Designing a minibinder against a CdaR family regulator

The target is a CdaR family transcriptional regulator from Gordonia.

Target sequence: MTPNATAGRIDRLSPDVRGLADRVADDVVDDALGRLAVVVVDVTDIGGVESVLDAMTQWQTTGRVSKDTLKRLDAAMVQRDVDGLAAHRAGDALTQRVHFRAARGLTCLAIIFDADIAARRRMREAVYEASVALGGSAGVVGVLVDFT

Starting binder sequence: RRREEEEEGSDDDDEDFEQVGQEIYNLYYEMLAKALEKFQRKLKKEKDGEMSPDDIMELMKDMLRQYEDVIDQIEEELLERRRRQ

Backbone model:
Amino acid sequence: MTPNATAGRIDRLSPDVRGLADRVADDVVDDALGRLAVVVVDVTDIGGVESVLDAMTQWQTTGRVSKDTLKRLDAAMVQRDVDGLAAHRAGDALTQRVHFRAARGLTCLAIIFDADIAARRRMREAVYEASVALGGSAGVVGVLVDFT
Amino acid sequence: RRREEEEEGSDDDDEDFEQVGQEIYNLYYEMLAKALEKFQRKLKKEKDGEMSPDDIMELMKDMLRQYEDVIDQIEEELLERRRRQ
Repeated sequence: MTPNATAGRIDRLSPDVRGLADRVADDVVDDALGRLAVVVVDVTDIGGVESVLDAMTQWQTTGRVSKDTLKRLDAAMVQRDVDGLAAHRAGDALTQRVHFRAARGLTCLAIIFDADIAARRRMREAVYEASVALGGSAGVVGVLVDFT
Repeated sequence: RRREEEEEGSDDDDEDFEQVGQEIYNLYYEMLAKALEKFQRKLKKEKDGEMSPDDIMELMKDMLRQYEDVIDQIEEELLERRRRQ
């Protein structure tokens, strides 16, 4: 049996963040995650990506994001990781960090918007990815406190 | 981080935290480069020149998912190094 390392990822966050995420009631998880998505898009500056715009619009207007749009988010994430690797090889640390965080932001959105993932699991995974994308947990805490 | 061991003069800690962050990015991309090298060898063995760009992208995503725990391992190693200081 292969260990599922992703199941314990939120446990590596500080106890304050884990406790806060667990206190978000099931019936407001989607609202909290929607707001987290907005913060992630703004901070990682991915709002100009077409698949992000489409996903945010679909979420806002229908509460759902299509499978095709989720695939486009994944493709954008892979492109950003490729770009970050190129920046790493060029010794361009600033550009490397920008692409790294953008790729983690895109991963975060793909988790938030994936209706096939149960809401509690989406919360756990998205909080982790957002913390990496935002460079720490402060932005995540700032969102979640309004929903507890 | 450690609230029980309150520290004075956190300026050095801030610089260490930023350096640890850059090491995480560097190690992530070093491992990504190795994963992509393995991927390119697999691609040449199996279907060189017959895969669409979309198929190539899906294989790359699958390889990158295999390394999703890399950040966690790097963070544990870097935090352990910091604790030894």

Every structure and every effect on binding described here is computed, not measured.

1. In the binder's first helix, N26 rests against target H88 and hydrogen-bonds to Q96, while L36 grazes target L85. In its second helix, K61 forms a salt bridge with target D74. Would you agree that N26->S/L36->Q/K61->L improves on the starting design? No, it is predicted to bind worse. The variant has no reliable placement on the target, and although lost polar contacts are a plausible cause, no single change can be blamed. The starting design remains the running best.

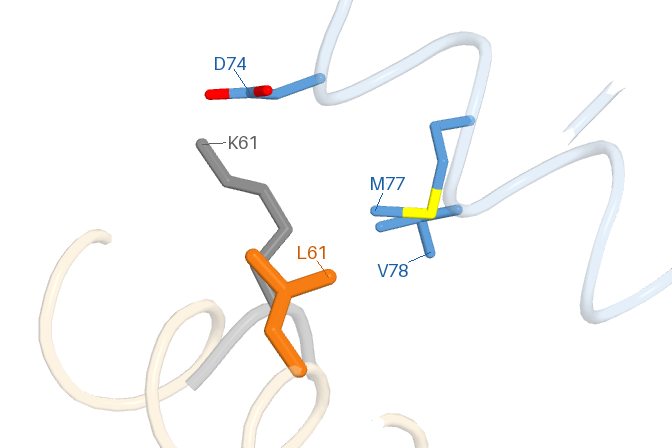
K61->L, overlaid on the earlier pose, with the old side chain gray, the new one orange and target D74, M77 and V78 blue. Here and below, any dashes link polar atoms that lie close in one sampled model; the description keeps to bonds found in a majority of the models.

2. Binder Y25, in the first helix, lies against target R97 and F100, hydrogen-bonds to R101 and makes a backbone hydrogen bond with Q96. Does Y25->L help, hurt or do nothing? It helps predicted binding and is carried forward. Leucine keeps the packing without those hydrogen bonds, and the binder shifts, its E68 pairing with target R104. A smaller nonpolar side chain may let the helices settle better.

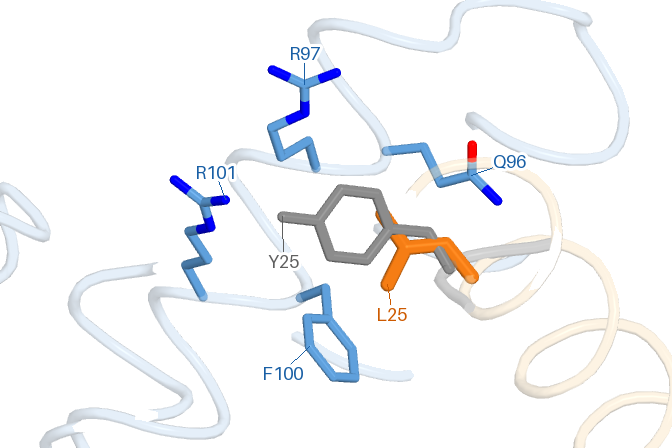
Y25->L beside target Q96, R97, F100 and R101.

3. Binder G21, in the first helix, makes no lasting target contact. Is G21->Y worth pursuing on the running best? No, predicted binding is worse, and the change is set aside. No dependable pose emerges, so contacts cannot explain the loss.

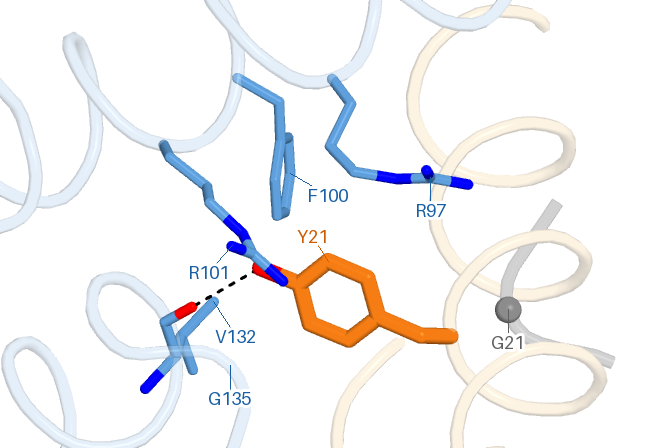
G21->Y with target R97, F100, R101, V132 and G135.

4. Binder S10 and V20, in the first helix, have no regular target partners, while M57, in the second, touches target A75. True or false: S10->G/V20->A/M57->V binds less tightly than the running best? False; predicted binding is roughly equal. V57 touches target D74 as well as A75, and the other two positions stay unengaged. The added contact brings this combination no clear benefit, so it is not kept.

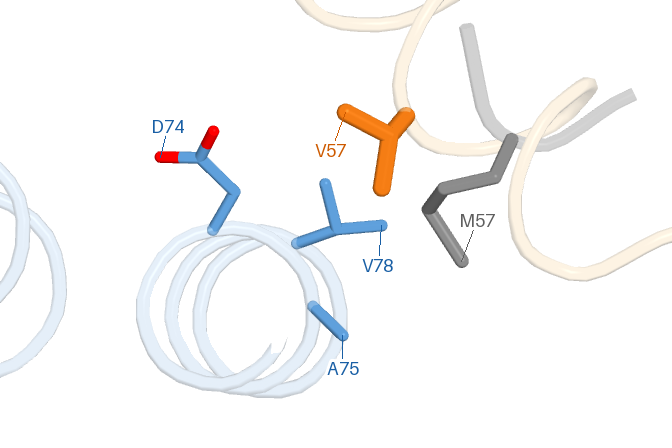
M57->V near target D74, A75 and V78.

5. Binder L32, in the first helix, sits against target D81. Does L32->K weaken the interaction? Yes, the modelled interaction weakens, and leucine stays. Lysine forms a salt bridge with D81, but the binder shifts, its Y28 loses hold of D81, and its E68 parts from target R104. The new charge pair may cost more in displaced contacts than it returns.

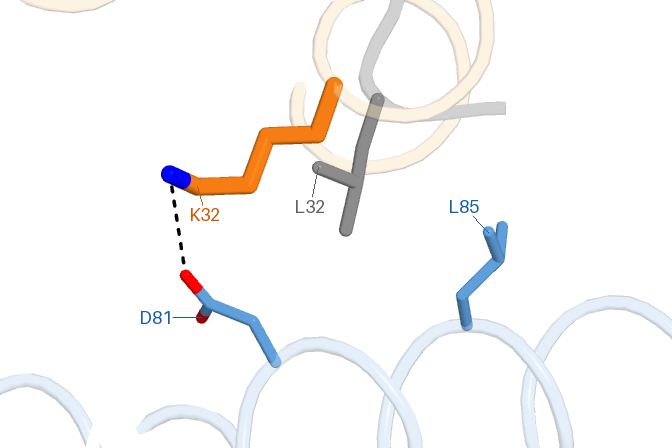
L32->K beside target D81 and L85.

6. Binder L36 skims target L85, while M57 and L64 on the second helix touch target A75 and V78, respectively. Could L36->R/M57->F/L64->M weaken the interaction? Yes, it is expected to weaken it greatly, and all three are dropped. Crowding is conceivable, but without a trustworthy pose the cause remains open.

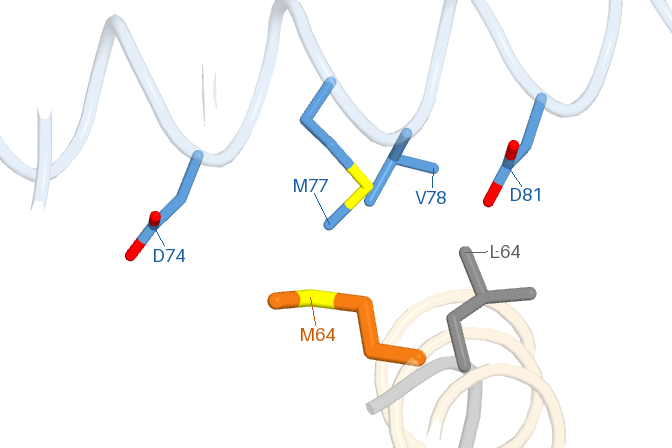
L64->M with target D74, M77, V78 and D81.

7. Binder D14 and G21, in the first helix, lack stable contacts, and M60, in the second, leans on target V78. Would you agree that D14->L/G21->Y/M60->Y beats the running best? Yes, it is predicted to bind better, and all three are kept. In a shifted pose, Y60 covers target M77 and V78 and hydrogen-bonds to D81, Y21 meets target R97, and L14 remains unengaged. Tyrosine's ring and hydroxyl seem suited to the mixed surface opposite position 60, though its contribution is not isolated. G21->Y hurt alone, so its companions apparently matter.

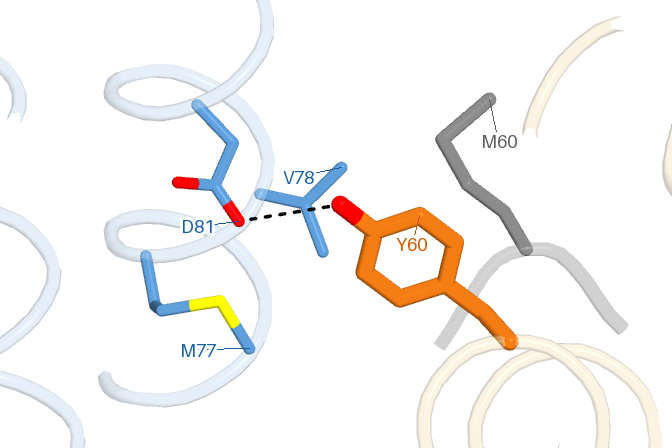
M60->Y beside target M77, V78 and D81.

8. Binder Y29, in the first helix, nestles among target G84, L85, H88, Q96 and F100, hydrogen-bonding to the F100 backbone. Is Y29->Q helpful, harmful or neutral? It is very harmful to predicted binding, so tyrosine stays. Glutamine reaches only H88 and Q96, and binder Y28 loses its hydrogen bond to target D81. A slim, flexible side chain probably cannot fill the ring's space.

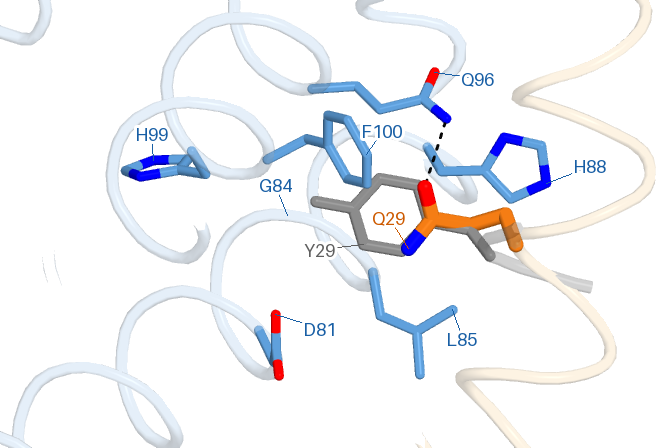
Y29->Q among target G84, L85, H88, Q96 and F100.

9. Next door, binder Y28 hydrogen-bonds to target D81 and R104 and rests on F100. Is Y28->H worth pursuing? No, it is predicted to bind far worse and is discarded. There is no convincing pose to inspect, but histidine may be too short to reach the tyrosine hydroxyl's partners.

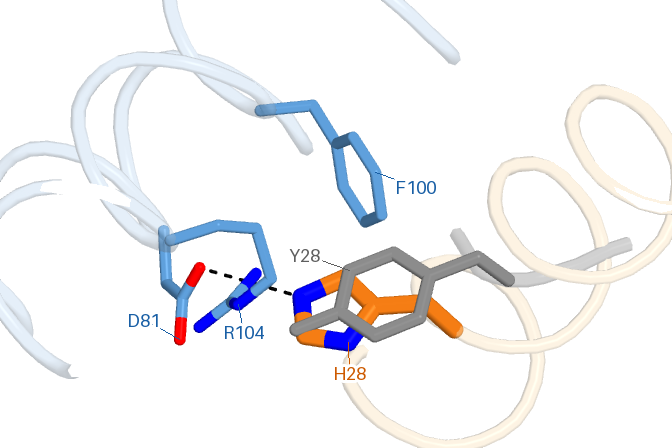
Y28->H near target D81, F100 and R104.

10. Binder M57 now touches target D74 and V78. True or false: M57->V alone binds less tightly than the running best? False; it is predicted to bind more tightly and is adopted. Valine keeps both contacts and adds A75, while binder Y60 settles against target D81 and binder D72 pairs with target R9. The compact side chain may fit better beside Y60, which was absent in step 4, although that step also carried other changes.

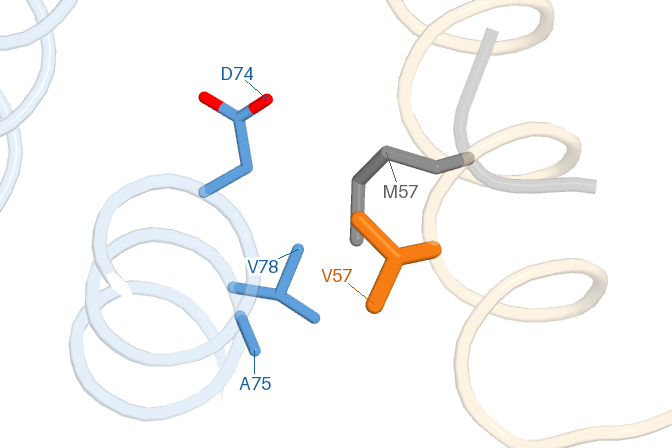
M57->V beside target D74, A75 and V78.

11. On the binder's first helix, L32 touches target D81 and A33 touches target L85; on the second, R65 brushes target T2. Does L32->V/A33->G/R65->K weaken the interaction? Yes, computed binding weakens, and the running best stands. V32 moves onto L85, G33 only grazes target L85 and R89, and K65 has no lasting partner. Glycine could cost both packing and helix stability, but the effects are not separated here.

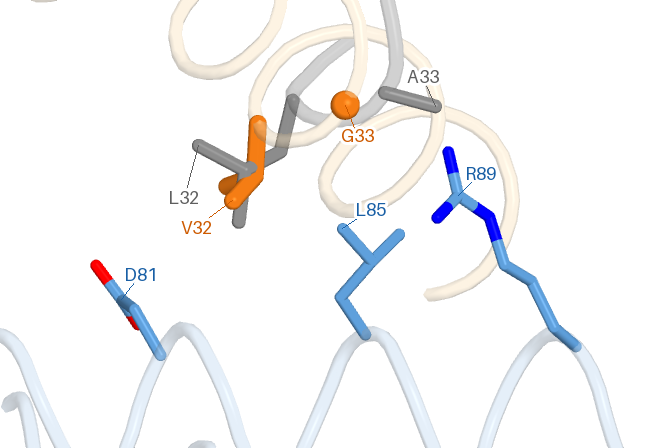
L32->V/A33->G with target D81, L85 and R89.

12. Binder K61 lies against target D74 in a salt bridge, whereas binder D12 and I74, on the first and second helices, make no sustained contact. Could D12->E/K61->I/I74->Q weaken the interaction? Yes, a large loss is predicted, and none is kept. I61 touches target D74 and M77 without pairing charges, while E12 and Q74 remain unengaged. Binder Q22 and Y29 also lose hydrogen bonds to target Q96 and F100. The missing salt bridge is a reasonable suspect.

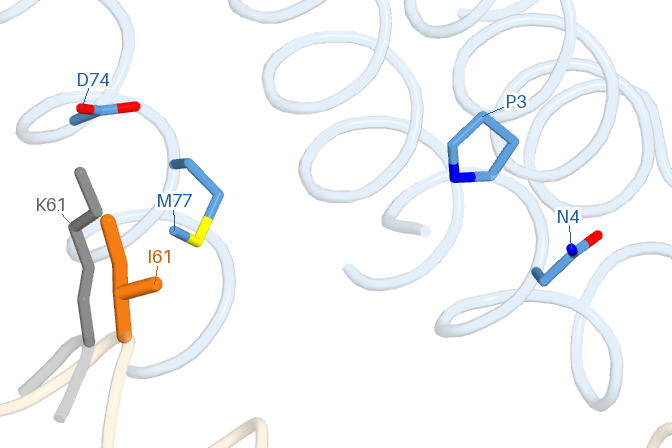
K61->I with target P3, N4, D74 and M77.

13. Binder L32 still rests on target D81. Would you agree that L32->V alone makes a better binder? No, it is predicted to bind worse, so leucine remains. Valine touches both target D81 and L85, so the contacts do not explain the decline. Leucine's reach or greater helix preference may matter.

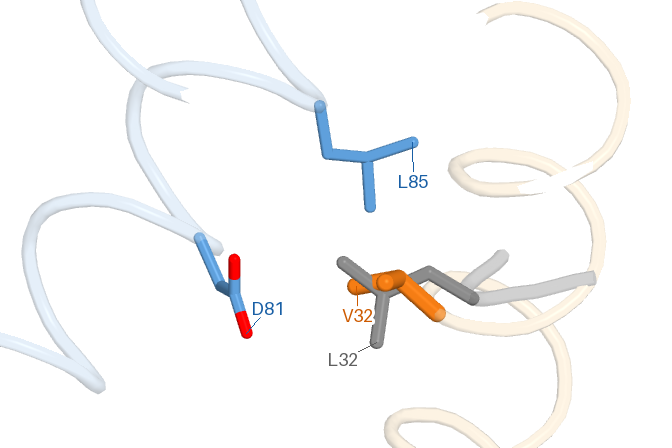
L32->V beside target D81 and L85.

14. Binder D54, in the second helix, only just reaches target K71. Does D54->E help, hurt or do nothing? It is neutral in the prediction and is not adopted. Glutamate finds no consistent partner, suggesting that little depends on this glancing contact.

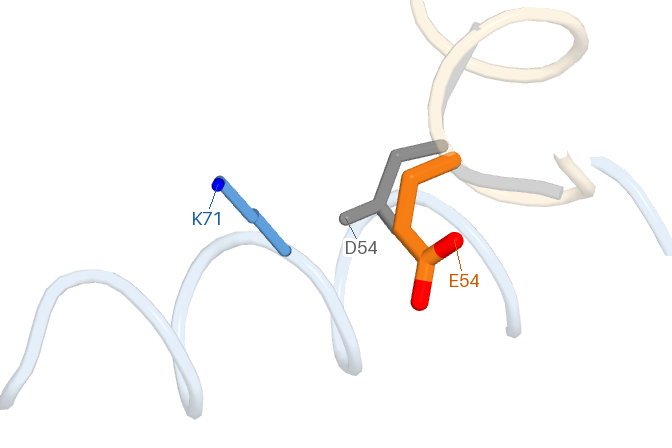
D54->E near target K71.

15. Binder E30, in the first helix, touches target H88. In the second, E75 contacts target Y128 and V132, hydrogen-bonding to Y128 but lying near the like-charged E129, and binder E76 pairs with target R12. Is E30->K/E75->D/E76->D worth pursuing? Yes, it is predicted to bind better and becomes the running best. D75 keeps Y128 and V132, escapes E129 and forms salt bridges with target R9 and R104. D76 retains its bridge, and K30 merely brushes H88. Better charge matching at 75 is a plausible reason, though no change is tested alone.

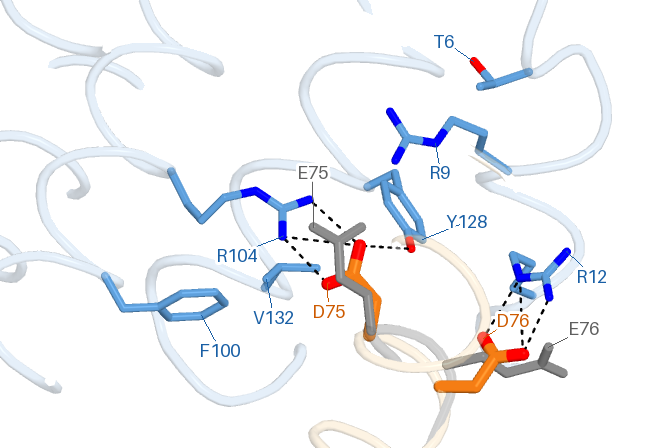
E75->D/E76->D among target R9, R12, R104, Y128 and V132.

16. Binder K61 retains its salt bridge to target D74. True or false: K61->I alone binds less tightly than the running best? True, predicted binding is far weaker, and lysine stays. Isoleucine still touches D74 but cannot complement its charge. This strengthens the suspicion from step 12 that packing cannot replace the salt bridge.

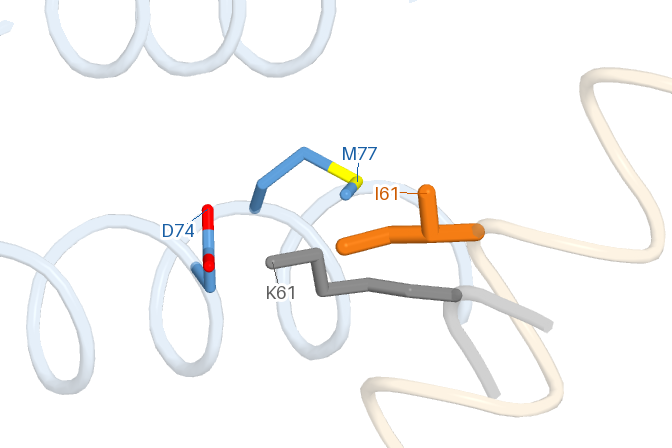
K61->I beside target D74 and M77.

17. Binder Y29 hydrogen-bonds to the backbone of target F100. On the second helix, E68 touches target T6 and pairs with R9, and binder D76 pairs with target R12. Does Y29->F/E68->A/D76->L weaken the interaction? Yes, the modelled interaction weakens sharply, and the set is rejected. F29 preserves the ring's packing without the hydrogen bond, A68 loses contact, and L76 meets target L13. Binder D75 also loses its salt bridges. The combined polar losses probably explain the result, leaving the hydroxyl's own value unknown.

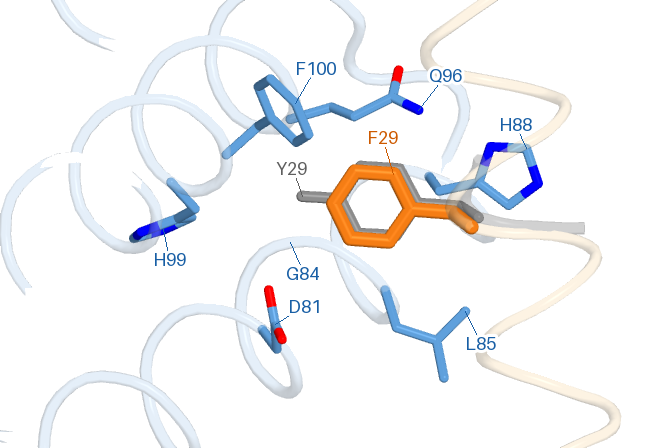
Y29->F among target G84, L85, H88, Q96 and F100.

The overall best is the design from step 15, predicted to bind far better than the start. It carries D14->L/G21->Y/Y25->L/E30->K/M57->V/M60->Y/E75->D/E76->D.

Final binder sequence: RRREEEEEGSDDDLEDFEQVYQEILNLYYKMLAKALEKFQRKLKKEKDGEMSPDDIVELYKDMLRQYEDVIDQIDDELLERRRRQ

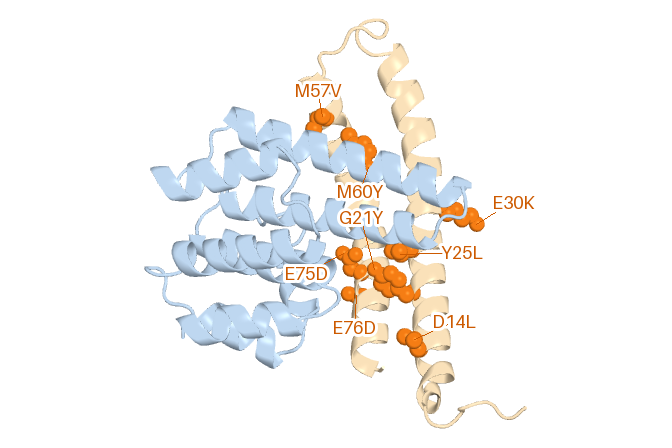
The final complex, with the target pale blue, the binder pale orange and side chains that differ from the start as orange spheres.

On the binder's first helix, the predictions favor tyrosines at 28 and 29, whose rings lie against target F100 and whose hydroxyls can reach target D81 and the F100 backbone. Leucine is preferred to tyrosine at binder position 25, and to lysine or valine at 32.

On the second helix, they favor lysine at 61 opposite target D74 and, in the later background, a compact valine at 57. Tyrosine at 60 fits against target M77, V78 and D81, while acidic side chains at 68, 72, 75 and 76 complement target R9, R12 and R104. Support for that tyrosine and those acids comes from contacts and grouped changes, so it is less direct.

The predictions argue against shrinking Y28 or Y29, making position 61 nonpolar, or stripping several polar contacts together. They also caution against adding a salt bridge, as with lysine at 32, where the target partner is already engaged by another binder residue.